Minibinder design against the Fe2OG dioxygenase domain of Arabidopsis thaliana prolyl 4-hydroxylase 1

Target sequence: NGELIQVLRYEPQQFYKPHHDYFADTFNLKRGGQRVATMLMYLTDDVEGGETYFPLAGDGDCTCGGKIMKGISVKPTKGDAVLFWSMGLDGQSDPRSIHGGCEVLSGEKWSATKWMRQ

Starting binder: GEYFRLFDNILVYNDNPPDYSDESEEELEEAFIKAAAALFKERLRNYLEYYKPYLSPGDREYFLKMFQEMFKEFREMLRKAFKEFRRLKKKFQ

A model of the two together, with the target as the first chain:
Amino acid sequence: NGELIQVLRYEPQQFYKPHHDYFADTFNLKRGGQRVATMLMYLTDDVEGGETYFPLAGDGDCTCGGKIMKGISVKPTKGDAVLFWSMGLDGQSDPRSIHGGCEVLSGEKWSATKWMRQ
Amino acid sequence: GEYFRLFDNILVYNDNPPDYSDESEEELEEAFIKAAAALFKERLRNYLEYYKPYLSPGDREYFLKMFQEMFKEFREMLRKAFKEFRRLKKKFQ
Repeated sequence: NGELIQVLRYEPQQFYKPHHDYFADTFNLKRGGQRVATMLMYLTDDVEGGETYFPLAGDGDCTCGGKIMKGISVKPTKGDAVLFWSMGLDGQSDPRSIHGGCEVLSGEKWSATKWMRQ
Repeated sequence: GEYFRLFDNILVYNDNPPDYSDESEEELEEAFIKAAAALFKERLRNYLEYYKPYLSPGDREYFLKMFQEMFKEFREMLRKAFKEFRRLKKKFQ
């Protein structure tokens, strides 16, 4: 029950606000179809900015679109991927999976996302 | 250098890790899938144990069955995702 892969192109100056992929209703978990994990796959190199930003993960600082932010960020390096779980210890959304796309400062960012459902 | 990094519930796959330059793409992917499956299994177990006192026996049974199905298919879904990833990477320079 995986979703189709979605391929996205990010233009310079775009960003995506941090968000959950997880639907926070235990009834939906009982019925299946809830997103439990996300795999984000980077398709291009030579991108400045455009990190995938997790504001509530880790204990330190990171760079996000040229700015120092609290949390972690993952540089969009071609061939790399990020897998994260939306299901937390209490069966609700895991706030550590809240993520966004940092501003693309230069280059052309392409990525593919697969949401994994049950 | 490892071929993956773990931050809480976030696992980062590194396609070209410094200490594993001789391993094939398939070997790196399978190692990552093995690690991801182990973490997925552990999160499912922790979820059930945390909520076990608050669930009816029927709800416990339902979640156990659902989790077994999810884990059974999880590795296959990751292999499929990497297969598609390899195909997409060839289209980008």

All structures and binding effects described here come from computation, not from measurement.

Candidate 1. With I10->L + Y47->R, predicted binding came out stronger than for the starting binder. On the binder's second strand, L10 kept isoleucine's contacts with target F54, I72 and F84 and added V82, perhaps because leucine's shape suited this hydrophobic patch. In the first helix, R47 left target D90 and G91 to lie against M87 and L89, making no salt bridge. Neither mutation was tested alone, and both were carried into the working design.

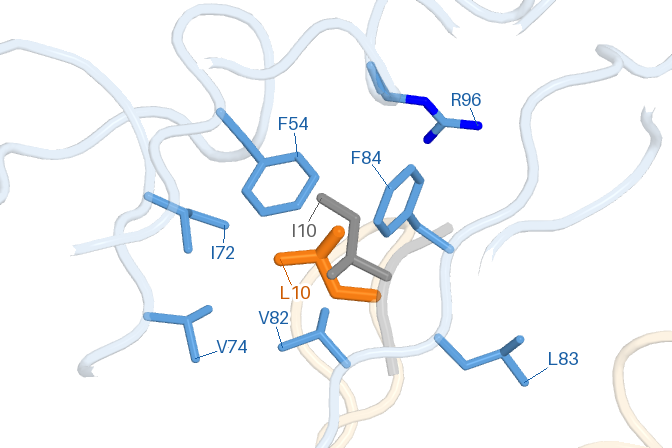
I10->L near target F54, I72, V82 and F84, with the old side chain gray, the new one orange and target residues blue. The close-ups each come from a single predicted structure, whose polar contacts are dashed; the description keeps to bonds found in a majority of the models.

Candidate 2. The F7->L + A81->L + E84->A + F85->V variant performed far worse in prediction than the working design. No reliable pose emerged. In the second helix, F85 had rested on target M41, L43, G79 and D80, and E84 on target I5, while A81 and first-strand F7 had only grazed the target. Valine may have been too small to replace F85, or leucine too bulky at 81.

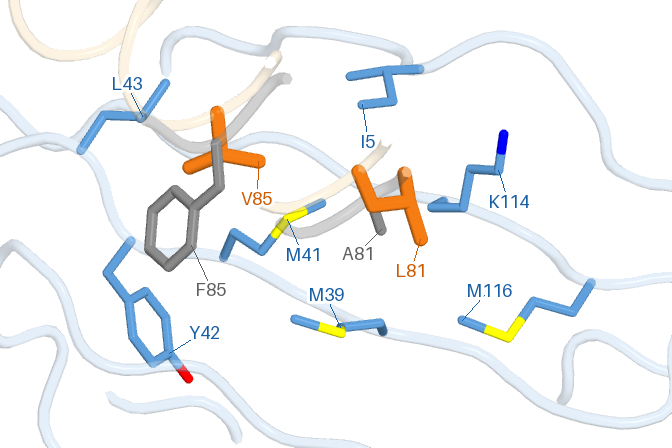
F85->V and A81->L laid onto the earlier pose, near target M39, M41, L43 and K114.

Candidate 3. For D15->L + F40->Q, predicted binding moved sharply downward. In the loop after the second strand, L15 still touched target G79 but lost aspartate's backbone hydrogen bond to target D80. In the first helix, Q40 gave up target V36 but stayed against W85 and hydrogen-bonded to it. These modest changes did not explain so large a drop.

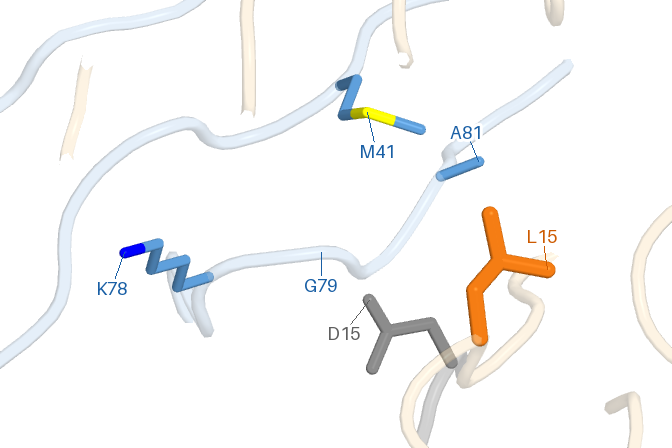
D15->L beside target K78 and G79.

Candidate 4. Variant L10->M + F40->V + Y50->W had lower predicted affinity than the working design. M10 reached the same four target residues as leucine. The smaller V40 kept target W85 but lost V36, and W50, also in the first helix, no longer held tyrosine's contact with target D90. Thinner packing along this helix was a possible cause.

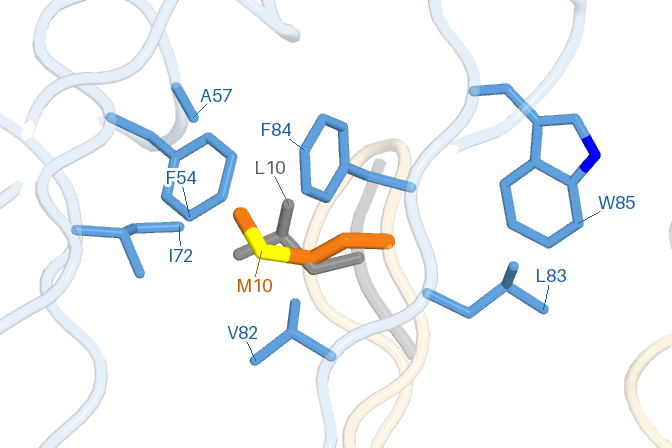
L10->M among target F54, I72, V82 and F84.

Candidate 5. With L10->I + N14->F + F32->A + F85->H, computed binding came out much weaker, and the binder had no dependable placement. Position 10 merely reverted to its starting residue. Loop residue N14 had touched target D80, F32 in the first helix had covered target L83, and F85 had lain on the M41 and L43 patch. Alanine would leave L83 largely uncovered, though no single cause could be isolated.

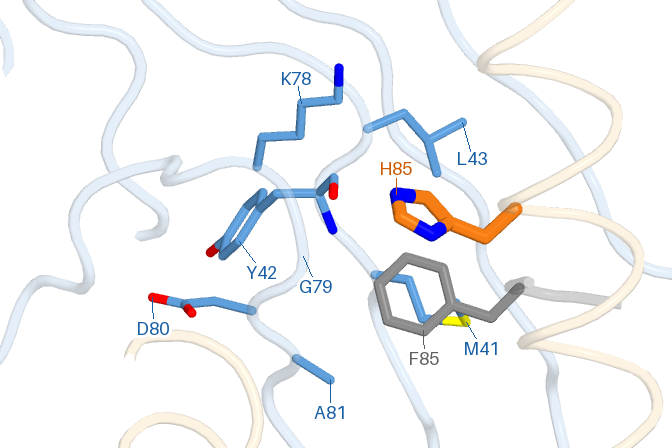
F85->H near target M41, Y42, L43 and G79.

Candidate 6. In the model, D8->L + Y51->N + L78->W performed far worse than the working design and docked differently. D8, in the turn between the binder's strands, had formed a salt bridge with target R96 and a hydrogen bond to the G58 backbone, neither of which leucine could supply. In the first helix, N51 lost tyrosine's hold on target D90. In the second, W78 lay on target M41, L43, G79 and D80, whereas leucine had touched M116.

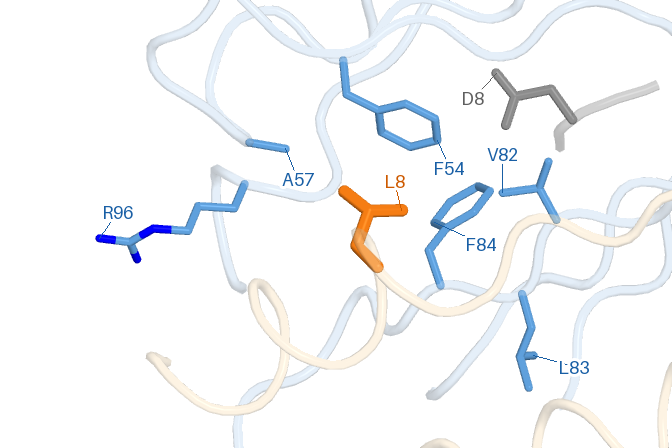
D8->L near target A57, V82, L83 and R96, with the old binder laid onto the new pose.

Candidate 7. For F7->Y + Y51->F + M70->E + F85->H, predicted binding was about unchanged, and the working design stayed as it was. Y7 still grazed target I72, and E70 in the second helix still touched target Q118. F51 kept its ring on target D90 without the hydrogen bond, suggesting that the hydroxyl was dispensable. H85 retained target M41 and G79, lost L43 and D80, and hydrogen-bonded to the Y42 backbone. Histidine was thus tolerable here and unlikely to explain candidate 5 by itself.

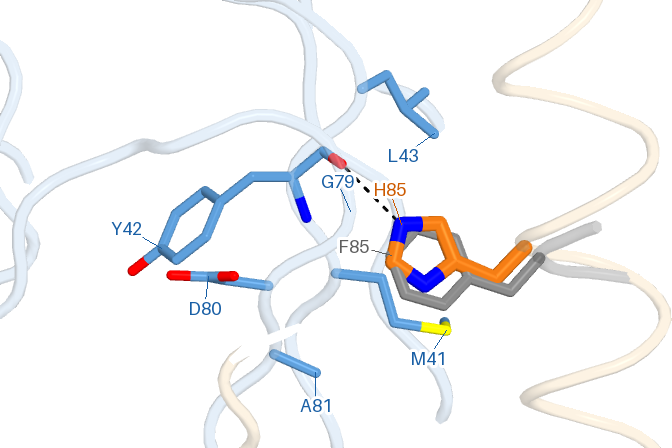
F85->H beside target M41, Y42 and G79.

Candidate 8. Variant D8->F + N9->E showed a large decrease in predicted affinity. F8 lay against target R96 without the salt bridge or the hydrogen bond to G58. N9 had hydrogen-bonded to target D94 and the W85 backbone, while E9 made only glancing contacts. The turn probably depended on its polar pairings, and a negative charge near target D94 may have added repulsion.

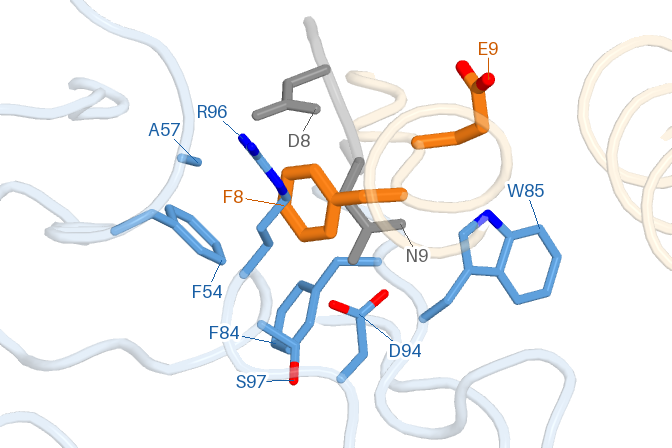
N9->E and D8->F near target W85, D94 and R96.

Candidate 9. With D8->I + L11->Y + F32->I + M77->Y, modelled binding came out far weaker, with no trustworthy pose. Position 8 again lost the charge that paired with target R96. L11 had joined its backbone to target L83, which F32 also covered, and M77 in the second helix had touched target N1 and M116. Disturbing the turn and both partners of L83 together may have been too much.

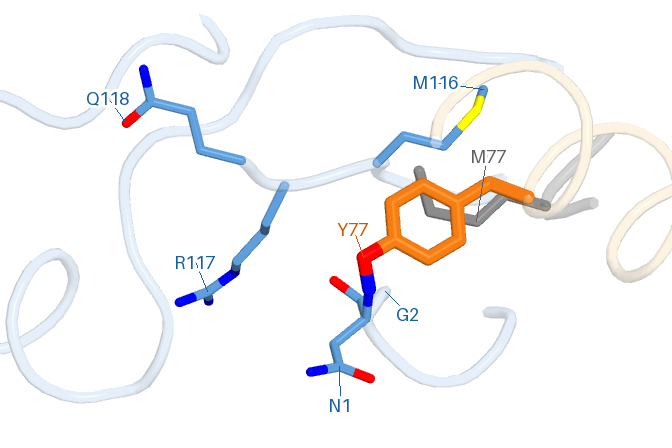
M77->Y near target N1, G2 and M116.

Candidate 10. The L39->I + F63->T + M77->E variant was predicted to perform better than the working design. I39 in the first helix stayed on target W85, and position 63 had no stable target contact before or after. E77 kept target N1 and M116, added G2 and formed a salt bridge with K114. That charge pair was the most plausible source of the gain, although it was not tested alone. All three mutations were carried forward.

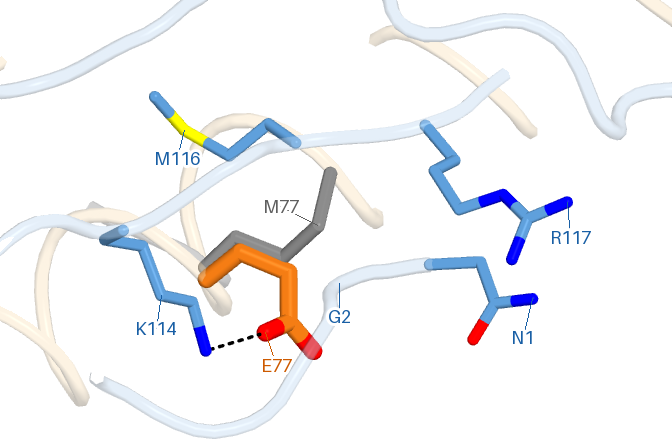
M77->E near target N1, G2, K114 and M116.

Candidate 11. For N14->Q + D15->P + P17->K + F40->Q, predicted binding moved upward. The longer Q14 settled against target D80, which asparagine had by then only brushed. P15 lay on target G79 and D80 without the former backbone hydrogen bond, perhaps stiffening the loop, while position 17 still had no lasting contact. Q40 hydrogen-bonded to target W85 as in candidate 3, so it was unlikely to have caused that drop alone. Elsewhere, binder L6 gained target I72, and F7 gained A57 and G58. All four mutations entered the working design.

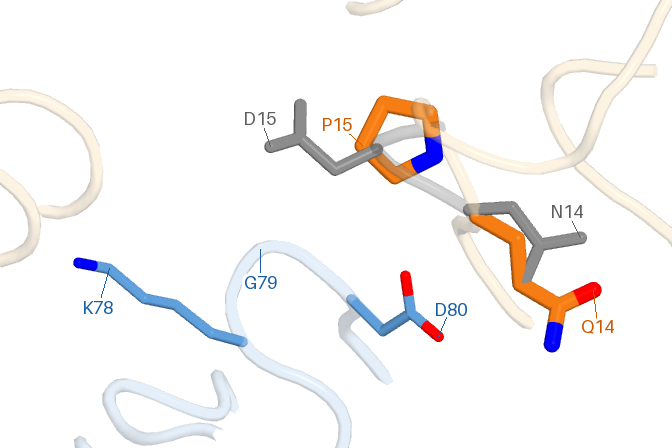
D15->P and N14->Q beside target K78, G79 and D80.

Candidate 12. Variant F7->I + E84->Q + K91->L roughly matched the working design in predicted affinity and was not adopted. F7 had spanned target A57, G58, I72 and R96, whereas I7 reached only I72. Q84 stayed on target I5, and position 91, late in the second helix, remained clear of the target. Binder D8 lost its salt bridge with target R96 but regained its hydrogen bond to G58, which may have compensated.

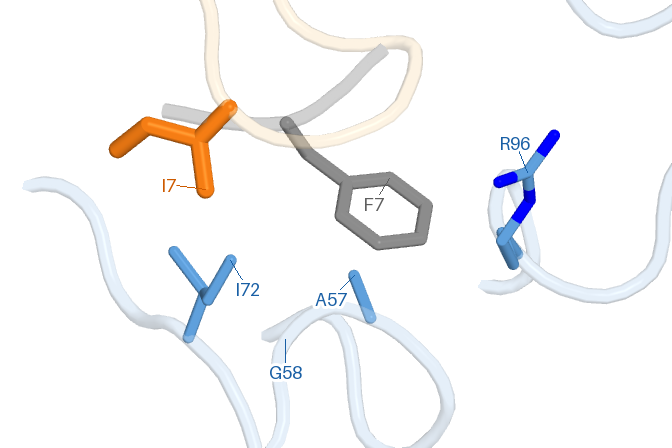
F7->I near target A57, G58, I72 and R96.

Candidate 13. With L11->Y + V12->Q + P15->Q, predicted binding came out much weaker. Y11 kept the backbone pairing with target L83 but lost leucine's contact with W85. Q12 put a polar group against hydrophobic target V74, and Q15 hydrogen-bonded to target G79 and D80. The pose shifted, taking binder L10 off target V82 and F32 off L83. A poorer fit along the strand probably outweighed the new hydrogen bonds.

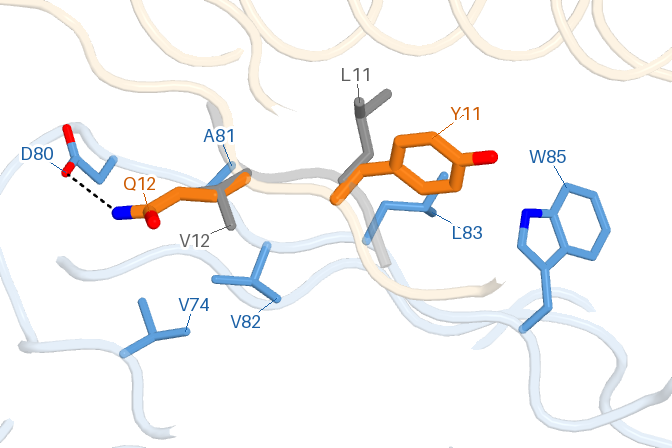
L11->Y and V12->Q near target V74, L83 and W85.

Candidate 14. The M70->W + L88->E + K89->R variant, changed only in the second helix, performed worse in prediction. As the pose shifted, W70 met target K114 and M116 in place of Q118. E88 abandoned leucine's hydrophobic partners, target V7 and L43, for W110. R89 traded a backbone hydrogen bond to target K78 for salt bridges with D46 and E108. These apparently did not make up for the lost packing, which included binder L10 on target V82.

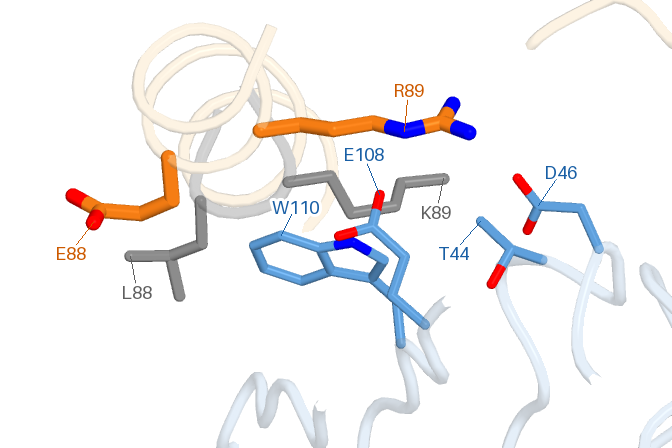
K89->R and L88->E near target D46, E108 and W110, with the old binder laid onto the new pose.

Candidate 15. For F7->L + L10->E + L11->I + Q40->A, computed binding fell steeply, and no convincing pose was found. L10 had sat on target F54 and V82, where burying a glutamate would be costly. F7 had covered the area around target A57, and both L11 and Q40 had engaged target W85. The charge at 10 was a likely contributor, but was not isolated.

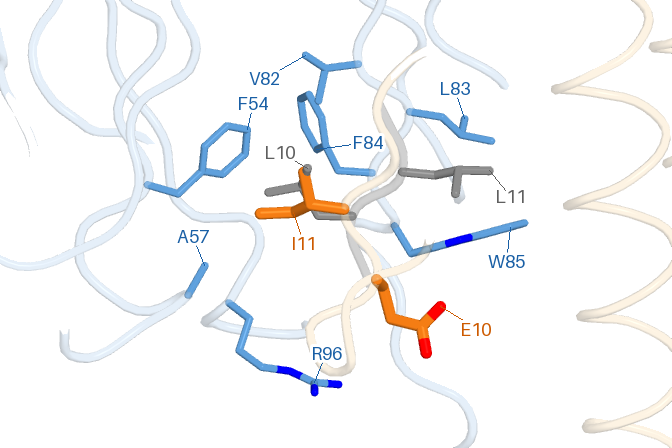
L11->I and L10->E near target F54, V82, L83 and W85.

Candidate 16. Variant N46->E + E84->Q had lower predicted affinity than the working design. In the first helix, E46 hardly reached target L89, on which asparagine had rested. Q84 kept target I5 and hydrogen-bonded to K114, while binder E77 packed less closely against that lysine. Since E84->Q had appeared in candidate 12 without net cost, E46 was the likelier cause, perhaps because target D90 lay nearby.

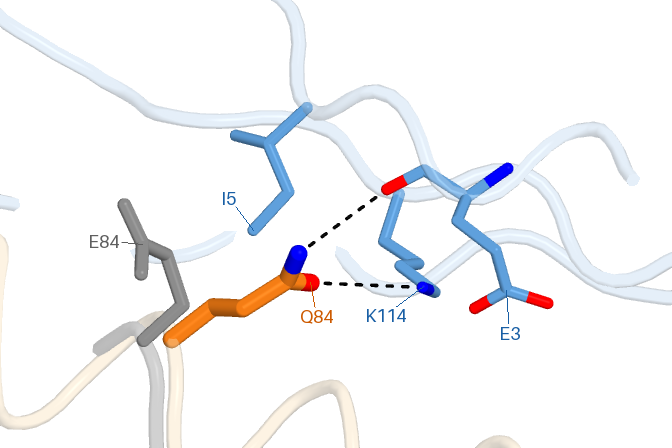
E84->Q near target E3, I5 and K114.

Candidate 17. With N9->Q + L10->V + K80->F + F92->Y, modelled binding came out far weaker and the pose shifted. Q9 preserved the hydrogen bonds to target W85 and D94, and position 80 made no stable contact either way. The shorter V10 kept target F54 but exchanged V82 for I72. Near the binder's C-terminus, F92 had packed against target L43, T44 and W110, whereas Y92 touched only target R9. The added hydroxyl may have suited that mostly hydrophobic site poorly.

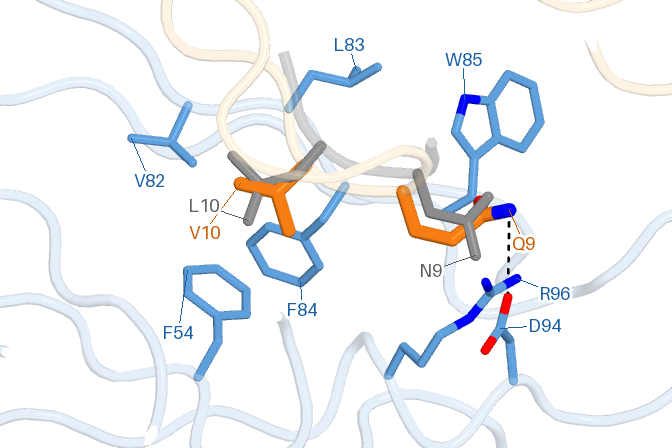
N9->Q and L10->V near target F54, V82, W85 and D94.

Candidate 18. The L11->P + P15->R + N16->T + Q40->M variant performed far worse in prediction and took a different pose. Proline has no backbone NH, which probably explained the loss of pairing between position 11 and target L83. Loop residues R15 and T16 only skimmed target D80, and M40 lay on target M39 and M116 instead of hydrogen-bonding to W85.

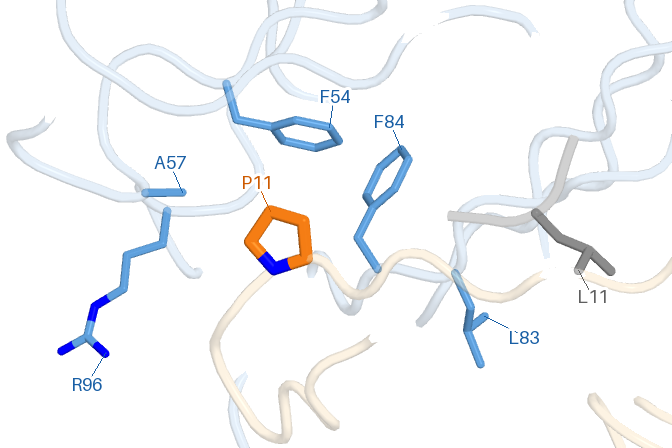
L11->P near target L83, F84 and R96, with the old binder laid onto the new pose.

The best design overall was candidate 11, which combined I10->L + N14->Q + D15->P + P17->K + L39->I + F40->Q + Y47->R + F63->T + M77->E. It was predicted to bind far better than the starting binder, with a confidently modelled interface.

Final binder: GEYFRLFDNLLVYQPNKPDYSDESEEELEEAFIKAAAAIQKERLRNRLEYYKPYLSPGDREYTLKMFQEMFKEFREELRKAFKEFRRLKKKFQ

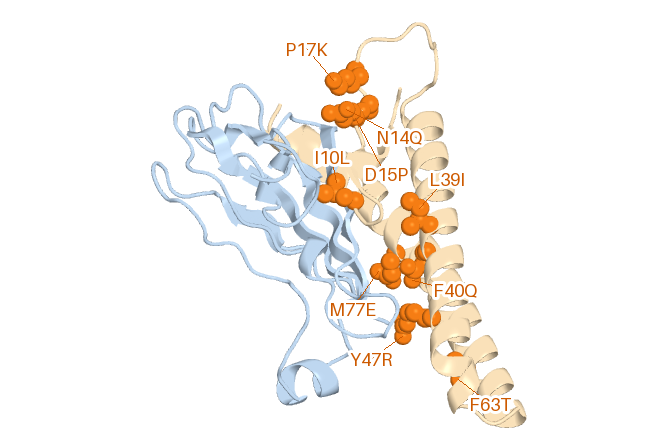
The whole final complex, with the target pale blue, the binder pale orange and the side chains that differ from the start as orange spheres.

The predictions favored a binder whose strand paired with the target's backbone, with N9, L11 and Y13 bonded to target W85, L83 and A81 respectively. They favored hydrophobic side chains along that strand: leucine at 10 for target F54 and V82, leucine at 11 for W85, and valine at 12 for V74. The turn did best with D8 near target R96 and N9 near D94, and the following loop with Q14 and P15 against target G79 and D80.

In the first helix, the predictions favored F32 over target L83, I39 and Q40 at W85, N46 and R47 along L89, and aromatic rings at 50 and 51 on D90. In the second, they favored an acid at 77 for target K114, a ring at 85 on M41, leucine at 88 on V7 and L43, and phenylalanine at 92 against L43 and W110.

Changes to avoid, judging by the predictions, were hydrophobic residues at 8, replacement of L11, and charged or polar groups at 10, 12, 88 or 92. New hydrogen bonds and salt bridges did not rescue candidates whose pose had shifted. Because every candidate carried several mutations, these preferences remained inferences about individual positions.